The target is a bacterial protein from the group of lysophospholipase L1 and related esterases.

Target sequence: MKRFFLLTVALLTVWAAAAQMRFVDATELNLIGKALPTPHPYHRIDTVAYKGFTKGENQQVRCSAGLALVFKTNSTRIDLEPQYTSFVYAGASTPRVASEGFDLYIRKDGEWLYAASRAPKKRGEAYTMISRMDSSEKECLLYLPNYSELTSLRVGVDEGATITPMENPFRHKIVIFGSSFTHGVSTSRAGMSYPMQIGRNTGLYFCSIACSGNCKLQPYFADYLGDVKDADAMVFDAFSNPDAKMIEERLIPFIERIRAKLPSTPLIFVQTIYRESGNFDLRSRKIEEDKRDMARRQMAEAMKRFDNVYFVDKADLTGTDHVTSADGTHPSDLGYWRWAQNLQPELLKVFRKCGIR

Starting binder: MTEEELKKLSLEELIEYVAQETYDEYNRGADYGGEGEKVNEYYYEANDLINKGKSKEEFIDFFLKFRKFVKKARKKREEKEEKEEKKK

Predicted complex (target, then binder):
């Protein structure tokens, strides 16, 4: 009995010690992806300083889409402990891992490789992101959730491991304003949005202010964008949410408003993609055709009136086989991968003209 | 789904149904013309109710109001389109 009790206590003691993790607050690490500084670390826009957004726009821009932690650790295990303020429902085709979870990449031989992607079992619970790694120093890129507002985030490592902030590995600030396509509806995980894919592939620093359903050439977004003085370029998925009438009325004033503050910053507008609902739904087809036609006409006028304004007029960024939609509007991951692959060379061509390498 | 069918759902099932139904109409916002912004407001209200952890009864009441509004918005659009066709 005494030997059995001592063996049981020893096993429990070993088990308890092996479960120990050391946590740091993510604000001690380098958080990247913001177009402008914000007092709330996990908001993309300071909605106190920038008033005039709708309730829905405030909800969307407080989501952490496109934000990431960059850090180094020699830990064999990484745990996460997120706390959430609010959520935005992003449809049945957007999995919980993308909307509420985290997406971890680790650098190996100069490339960012998928390491892990998970959401907590319960909101607010600490959970293991990855384990059983070697003890080498690892360069980590952790994308934050696309459709969640975080209160806080803690990162757990082995008790004896180091964890330190890492310098931003991306260069040239590219601000991207866009629809649900840019925000990441129906991505499998946060890092599969097309801007984040292009960023990893090219080393460009994409700062997303995507606002799902709300990228409609609004003047108060132009005012916000005009304050981003250190942007090397801006990319616009700006023809997906407005109808043709809005495009006709708003595009030129939107650009004028940006140019009042940013006279020379390159502005690259991207045509809205073909929506696969238009394969058979004639009403959807007509609406989208009218949007693309108006975008083409208005961009032709804009490029006559303004310097350093460009248009990528490609509706086929997701391909032409007509099977890459998750819900008739938003691409599957295959569609977003094709989008990134097809848009990337078009952007790089423009950036070379502008001295962005 | 009828009110009686909604009452048979679990809270979790009802939340998912209400969220997806309002999301689907949000994706169709341009179809409603001037009423489109009002349709979109129901989507954001649904998100707010979910974030606040509202009761099953509150979700049912909200959804019945939403359906009534959408039906009215569709009727308004159809009447407007009929008027435009007669002018031609």
């Amino acid at each position: 009995m005494k030997r059995f009790f001592l063996l049981t206590v020893a096993l429990l003691t070993v088990w308890a010690a092996a479960a120990q993790m050391r946590f740091v607050d993510a604000t001690e690490l380098n958080l990247i992806g913001k177009a402008l500084p914000t007092p709330h670390p996990y908001h993309r826009i300071d909605t106190v300083a920038y008033k005039g957004f709708t309730k829905g726009e405030n909800q969307q821009v407080r989501c952490s889409a496109g934000l990431a932690l960059v850090f180094k650790t020699n830990s064999t295990r990484i745990d996460l402990e997120p706390q959430y303020t609010s959520f935005v429902y992003a449809g049945a085709s957007t999995p919980r891992v993308a909307s509420e979870g985290f997406d971890l990449y680790i650098r190996k031989d100069g490339e960012w490789l998928y390491a892990a992607s998970r959401a907590p079992k319960k909101r607010g619970e600490a959970y293991t992101m990855i384990s059983r790694m070697d003890s080498s120093e690892k360069e980590c890129l952790l994308y934050l959730p696309n459709y969640s507002e975080l209160t806080s985030l803690r990162v757990g490592v082995d008790e004896g491991a180091t964890i330190t902030p890492m310098e931003n590995p991306f260069r040239h600030k590219i601000v991207i304003f866009g629809s649900s396509f840019t925000h990441g509806v129906s991505t499998s995980r946060a890092g599969m949005s097309y801007p984040m894919q292009i960023g990893r592939n090219t080393g460009l620093y994409f700062c997303s202010i995507a606002c799902s359903g709300n990228c409609k050439l609004q003047p108060y977004f132009a005012d916000y964008l005009g304050d981003v003085k250190d942007a090397d370029a801006m990319v616009f998925d700006a023809f997906s949410n407005p109808d043709a009438k809005m495009i006709e009325e708003r595009l030129i004033p939107f650009i004028e408003r940006i140019r009042a503050k940013l006279p020379s910053t390159p502005l690259i507008f991207v045509q809205t993609i073909y929506r696969e609902s238009g394969n058979f739904d004639l009403r959807s087809r007509k609406i989208e055709e009218d949007k693309r036609d108006m975008a083409r006409r208005q961009m032709a006028e804009a490029m006559k009136r303004f310097d350093n304004v460009y248009f990528v007029d490609k509706a086929d960024l997701t391909g032409t086989d007509h099977v890459t939609s998750a819900d008739g509007t938003h691409p599957s991951d295959l569609g977003y991968w094709r989008w990134a692959q097809n848009l990337q060379p078009e952007l790089l061509k423009v950036f070379r003209k502008c001295g962005i390498r | 789904m009828t009110e009686e069918e909604l009452k048979k759902l679990s809270l979790e099932e009802l939340i998912e149904y209400v969220a997806q139904e309002t999301y689907d109409e949000y994706n169709r916002g341009a179809d409603y013309g001037g009423e489109g912004e009002k349709v979109n407001e129901y989507y954001y209200e649904a998100n707010d109710l979910i974030n606040k952890g509202k009761s099953k009864e509150e979700f049912i009441d909200f959804f019945l109001k939403f359906r009534k509004f959408v039906k009215k918005a569709r009727k308004k659009r159809e009447e407007k389109e009929e008027k435009e066709e007669k002018k031609k």

All structures and binding changes here come from computation, not measurement.

The first step mutates binder Tyr43, which hydrogen-bonds to the backbone of target Tyr89. Does Y43V strengthen, weaken or preserve binding relative to the starting design, our initial reference? It weakens it, by this estimate. Valine makes no stable contact, probably because it lacks tyrosine's reach and hydroxyl.

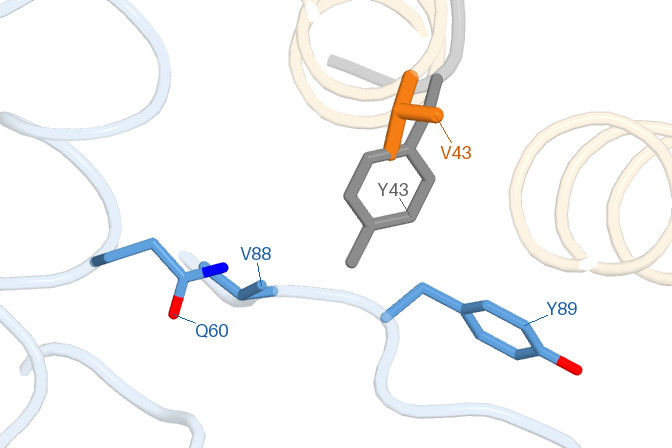
Y43V near target Val88 and Tyr89, with the old side chain gray, the new one orange and target residues blue. Dashes in these pictures mark polar contacts in a single prediction; a bond that most other predictions lack is treated as absent in the text.

Binder Ala19 rests against target Tyr89, binder Tyr23 covers that residue plus Ala90 and Gly91, and binder Asn47 bonds to its backbone. Would A19K/Y23Q/N47G bind less well than the reference? Yes, far less well, the prediction says. No reliable bound arrangement emerges. All three mutations disturb the same target loop, so none can be blamed alone.

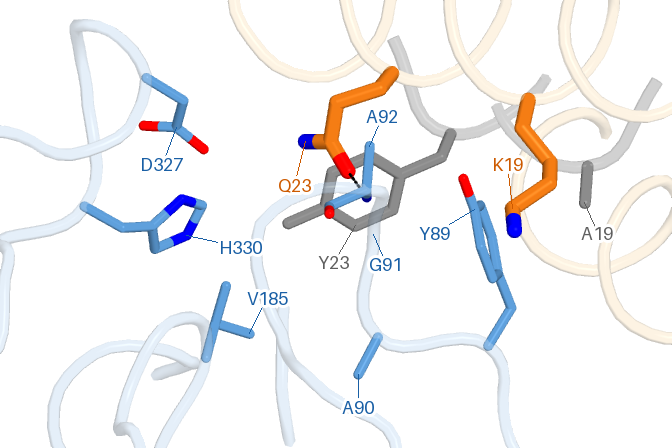
Y23Q and A19K beside target Tyr89, Ala90 and Gly91.

Binder Glu81 forms a salt bridge with target Arg283. Does E81D reduce predicted affinity? No, it leaves it about as is, and the reference stays. The shorter aspartate keeps the bridge, suggesting that either acid suits this spot, although binder Asp31 loses its own bridge to that arginine.

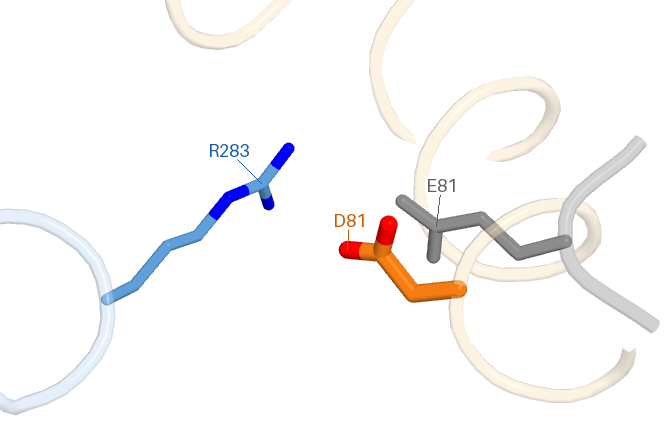
E81D beside target Arg283.

Binder Tyr23 and Tyr43 touch the target's Tyr89 loop, binder Asp48 pairs with target Lys55, and binder Arg77 sits near the like-charged target Arg283. Is Y23E/Y43F/D48N/R77E expected to keep, gain or lose binding? It is likely to lose a great deal. The complex cannot be placed with confidence. Removing an aromatic ring, a hydroxyl and a salt bridge together may be too costly.

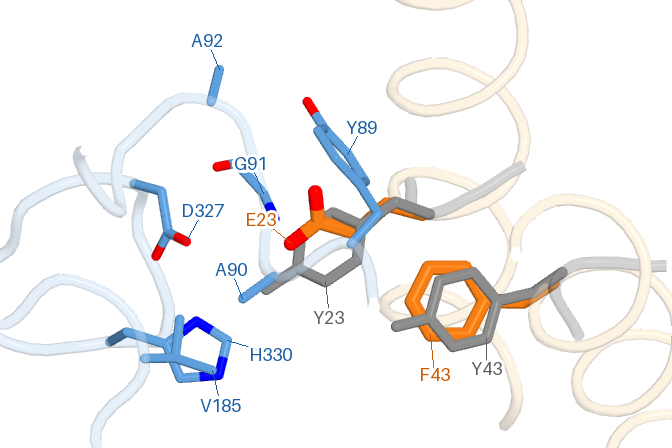
Y23E and Y43F near target Tyr89, Ala90 and Gly91.

The next step isolates one of those mutations, at binder Arg77 beside target Arg283. If R77E were built, would it beat the reference? Probably not; they are predicted to be about even. Glutamate turns a like-charge encounter into a salt bridge, but exposed charge pairs often contribute little. R77E alone therefore does not explain the previous loss.

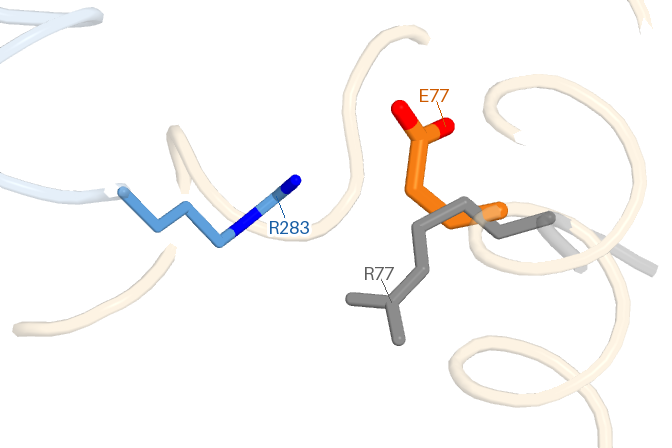
R77E beside target Arg283.

Binder Tyr26 lies against target Gly213 and hydrogen-bonds to Asn214 and the Ser212 backbone. Does Y26N strengthen, weaken or preserve binding? It strengthens it, by this estimate, and becomes the reference. Asparagine makes no lasting contact, but binder Tyr23 gains a hydrogen bond to the target's Ala90 backbone, and binder Tyr44 one to target Gln60. Removing the ring may let neighboring residues settle better.

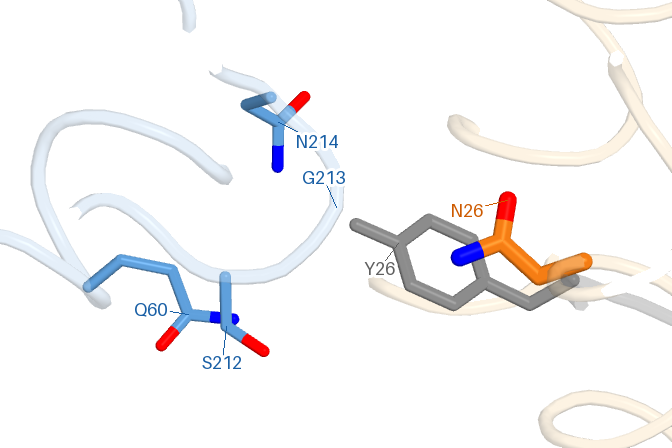
Y26N near target Ser212, Gly213 and Asn214.

Binder Ala19 packs against target Tyr89. Would A19W bind less well than the reference? Yes, it is predicted to bind far less well. No dependable complex forms in the model. The likely reason is space: tryptophan is too large for a gap that a methyl group fills.

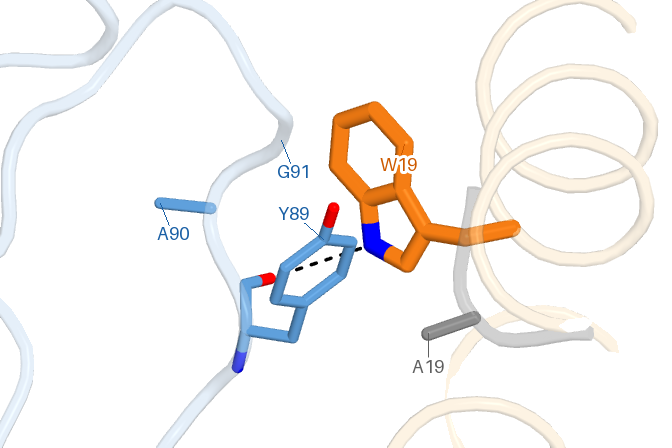
A19W beside target Tyr89, Ala90 and Gly91.

Binder Asp31 and Glu81 both form salt bridges with target Arg283, Asp31 also touches target Ile287, and binder Arg77 leans on Arg283. Does D31E/R77K/E81D reduce computed affinity? No, it stays about the same, and the mutations are not kept. Both acids retain their bridges, Glu31 adds packing and a backbone hydrogen bond with the arginine, and Lys77 only grazes it. This patch seems tolerant of charge-preserving swaps.

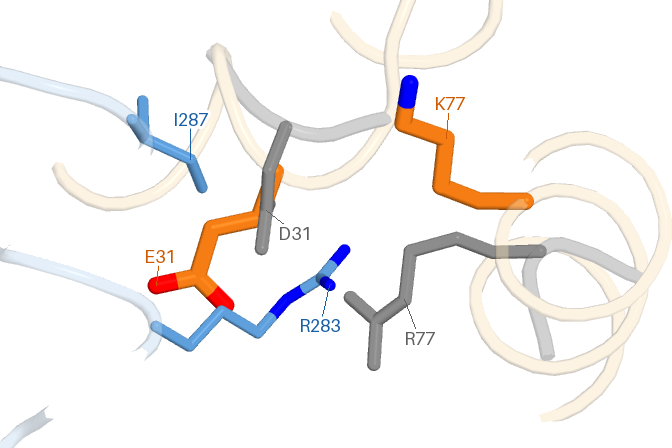
D31E and R77K near target Arg283 and Ile287.

Binder Tyr23 now hydrogen-bonds to target His330 as well as covering the Tyr89 loop. Binder Asn40 brushes target Gly213 and Asn214, and binder Asn47 bonds to the target's Tyr89 backbone. Is Y23I/N40S/N47W expected to keep, gain or lose binding? It is likely to lose heavily, and no trustworthy placement is found. Isoleucine may be a poor substitute for a flat ring, and tryptophan may crowd the loop, but their effects cannot be separated.

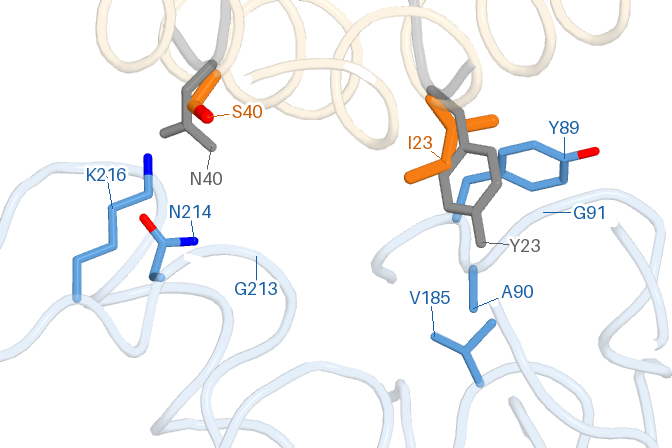
Y23I and N40S near target Tyr89, Ala90, Gly213 and Asn214.

Binder Tyr23 and Tyr43 hold the target's Tyr89 loop, while binder Asn51 packs against target Ser86 and bonds to the Phe87 backbone. If Y23R/Y43S/N51P were built, would it beat the reference? Probably not; it is predicted to fall far short. The binding arrangement is left uncertain. Two rings disappear, and proline may also distort the binder's third helix.

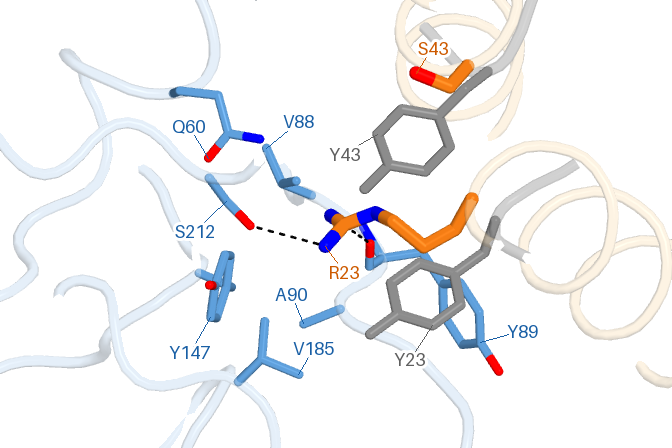
Y23R and Y43S near target Val88, Tyr89 and Ala90.

Binder Arg77 still rests against target Arg283. Does R77Q strengthen, weaken or preserve binding? It preserves it, by this estimate, and the reference stands. Glutamine hardly reaches the arginine. With positive, negative and neutral side chains faring alike, position 77 appears to matter little.

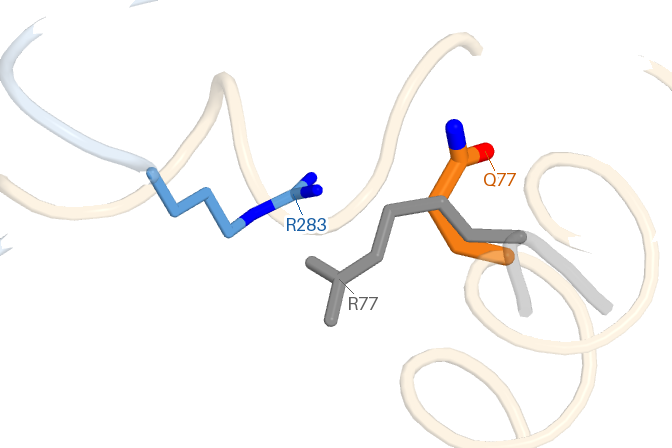
R77Q beside target Arg283.

Binder Gln20 packs against target Tyr89 and hydrogen-bonds to it and to the Ala92 backbone. Binder Asp31 contacts target Arg283 and Ile287, and binder Lys52 lies near target Lys55. Would Q20N/D31E/K52N bind less well than the reference? No, about as well in the prediction, so it is not adopted. Asn20 keeps Tyr89 but misses Ala92, Glu31 packs without a salt bridge, and Asn52 removes the like-charge pairing. Small losses and gains may cancel.

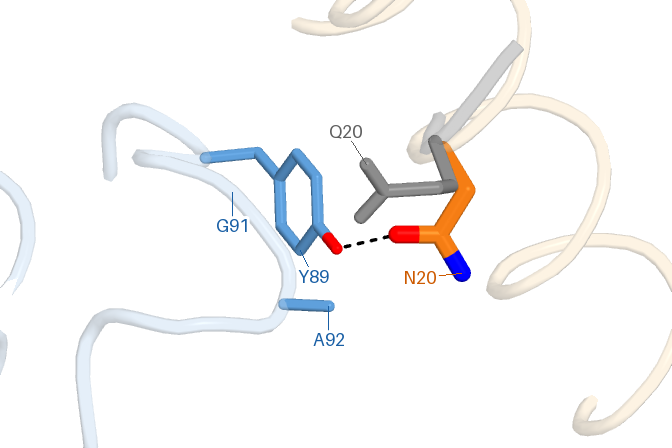
Q20N near target Tyr89, Gly91 and Ala92.

Binder Tyr23 spans target Tyr89, Ala90 and Gly91 and bonds to His330. Does Y23D reduce predicted affinity? Yes, it reduces it. Aspartate touches only Tyr89, and binder Gln20 loses its hydrogen bonds to the loop. A short, charged side chain probably cannot cover this largely nonpolar surface.

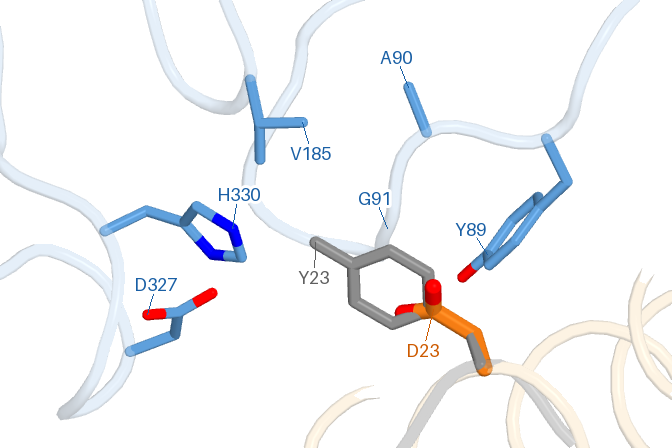
Y23D near target Tyr89, Ala90, Gly91 and His330.

Binder Tyr23 covers the target's Tyr89 loop, binder Ala30 grazes target Asp243, Ile287 and Lys291, and binder Asn40 skims target Gly213 and Asn214. Binder Tyr44 contacts target Gly56, Gln60, Ser212 and Asn214. Is Y23F/A30G/N40G/Y44A expected to keep, gain or lose binding? It is likely to gain, and it becomes the reference. Phe23 gives up the hydroxyl's bonds but covers the loop and packs against target Val185 and His330. Ala44 touches target Lys55 and makes a backbone hydrogen bond with Gln59, while the glycines contribute little contact. Binder Glu16 engages target Tyr89, and binder Glu37 pairs with target Arg250. Smaller side chains may allow closer seating, though no single mutation can be credited.

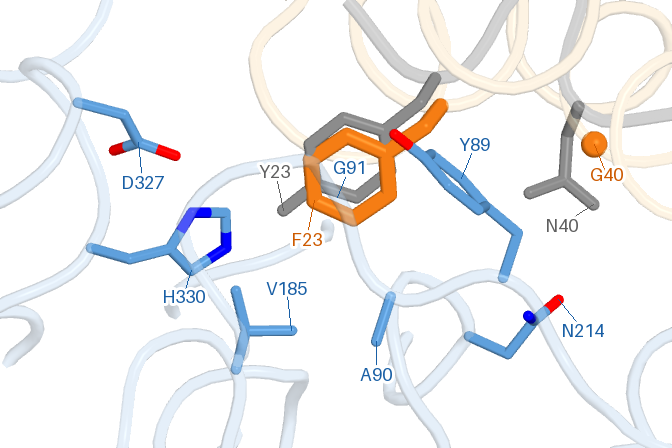
Y23F and N40G near target Tyr89, Val185, Asn214 and His330.

Binder Gly30 just reaches target Ile287, binder Asp31 now sits near the like-charged target Asp243, and binder Lys65 has no consistent contact. If G30P/D31E/K65E were built, would it beat the reference? Most likely yes, by prediction, and it is carried forward. Pro30 packs against target Asp243 and Lys291. Glu31 packs against target Arg283 and Ile287 and forms a salt bridge and backbone hydrogen bond with the arginine. Glu65 stays clear of the target. Better packing and charge pairing plausibly help, but the credit is shared, and earlier combinations containing D31E brought no gain.

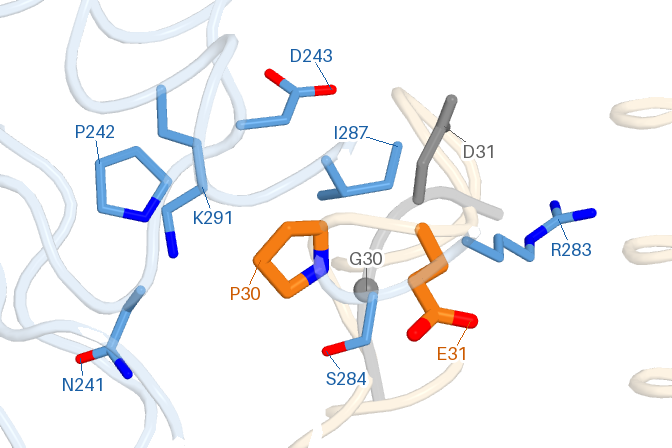
G30P and D31E near target Asp243, Arg283, Ile287 and Lys291.

The best design overall carries Y23F/Y26N/A30P/D31E/N40G/Y44A/K65E. Its interface is modelled with confidence, and it is predicted to bind far better than the start.

Final binder: MTEEELKKLSLEELIEYVAQETFDENNRGPEYGGEGEKVGEYYAEANDLINKGKSKEEFIDFFLEFRKFVKKARKKREEKEEKEEKKK

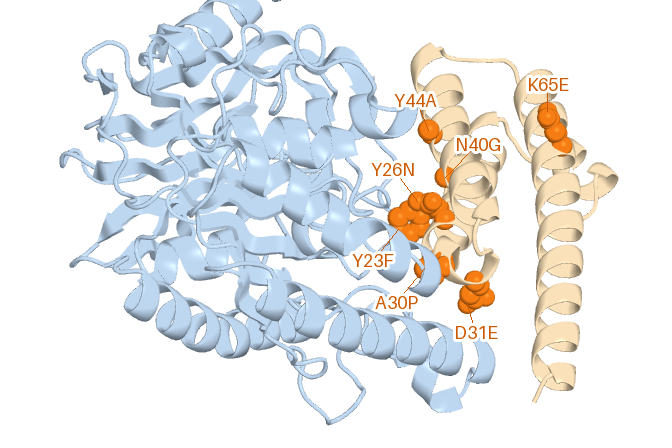
The final complex, with the target pale blue, the binder pale orange and side chains differing from the start as orange spheres.

The predictions favor a binder built around the target's Tyr89 loop. On the binder, that means an aromatic ring at 23, a small residue at 19, and hydrogen bonds from Tyr43 and Asn47 to the loop's backbone. Binder Glu16, Gln20 and Asn51 extend this contact, though their individual value is untested.

Around that core, the favored design pairs binder acids with target bases: Glu31 and Glu81 with Arg283, Glu37 with Arg250, and Glu45 and Asp48 with Lys55. Binder position 77 is permissive. Asparagine is preferred over tyrosine at 26, while Pro30, Gly40 and Ala44 are supported only in combination.

The predictions argue against bulk at binder position 19, losing the ring at 23 and shortening Tyr43 to valine. Changing several residues around the target's Tyr89 loop at once is especially risky.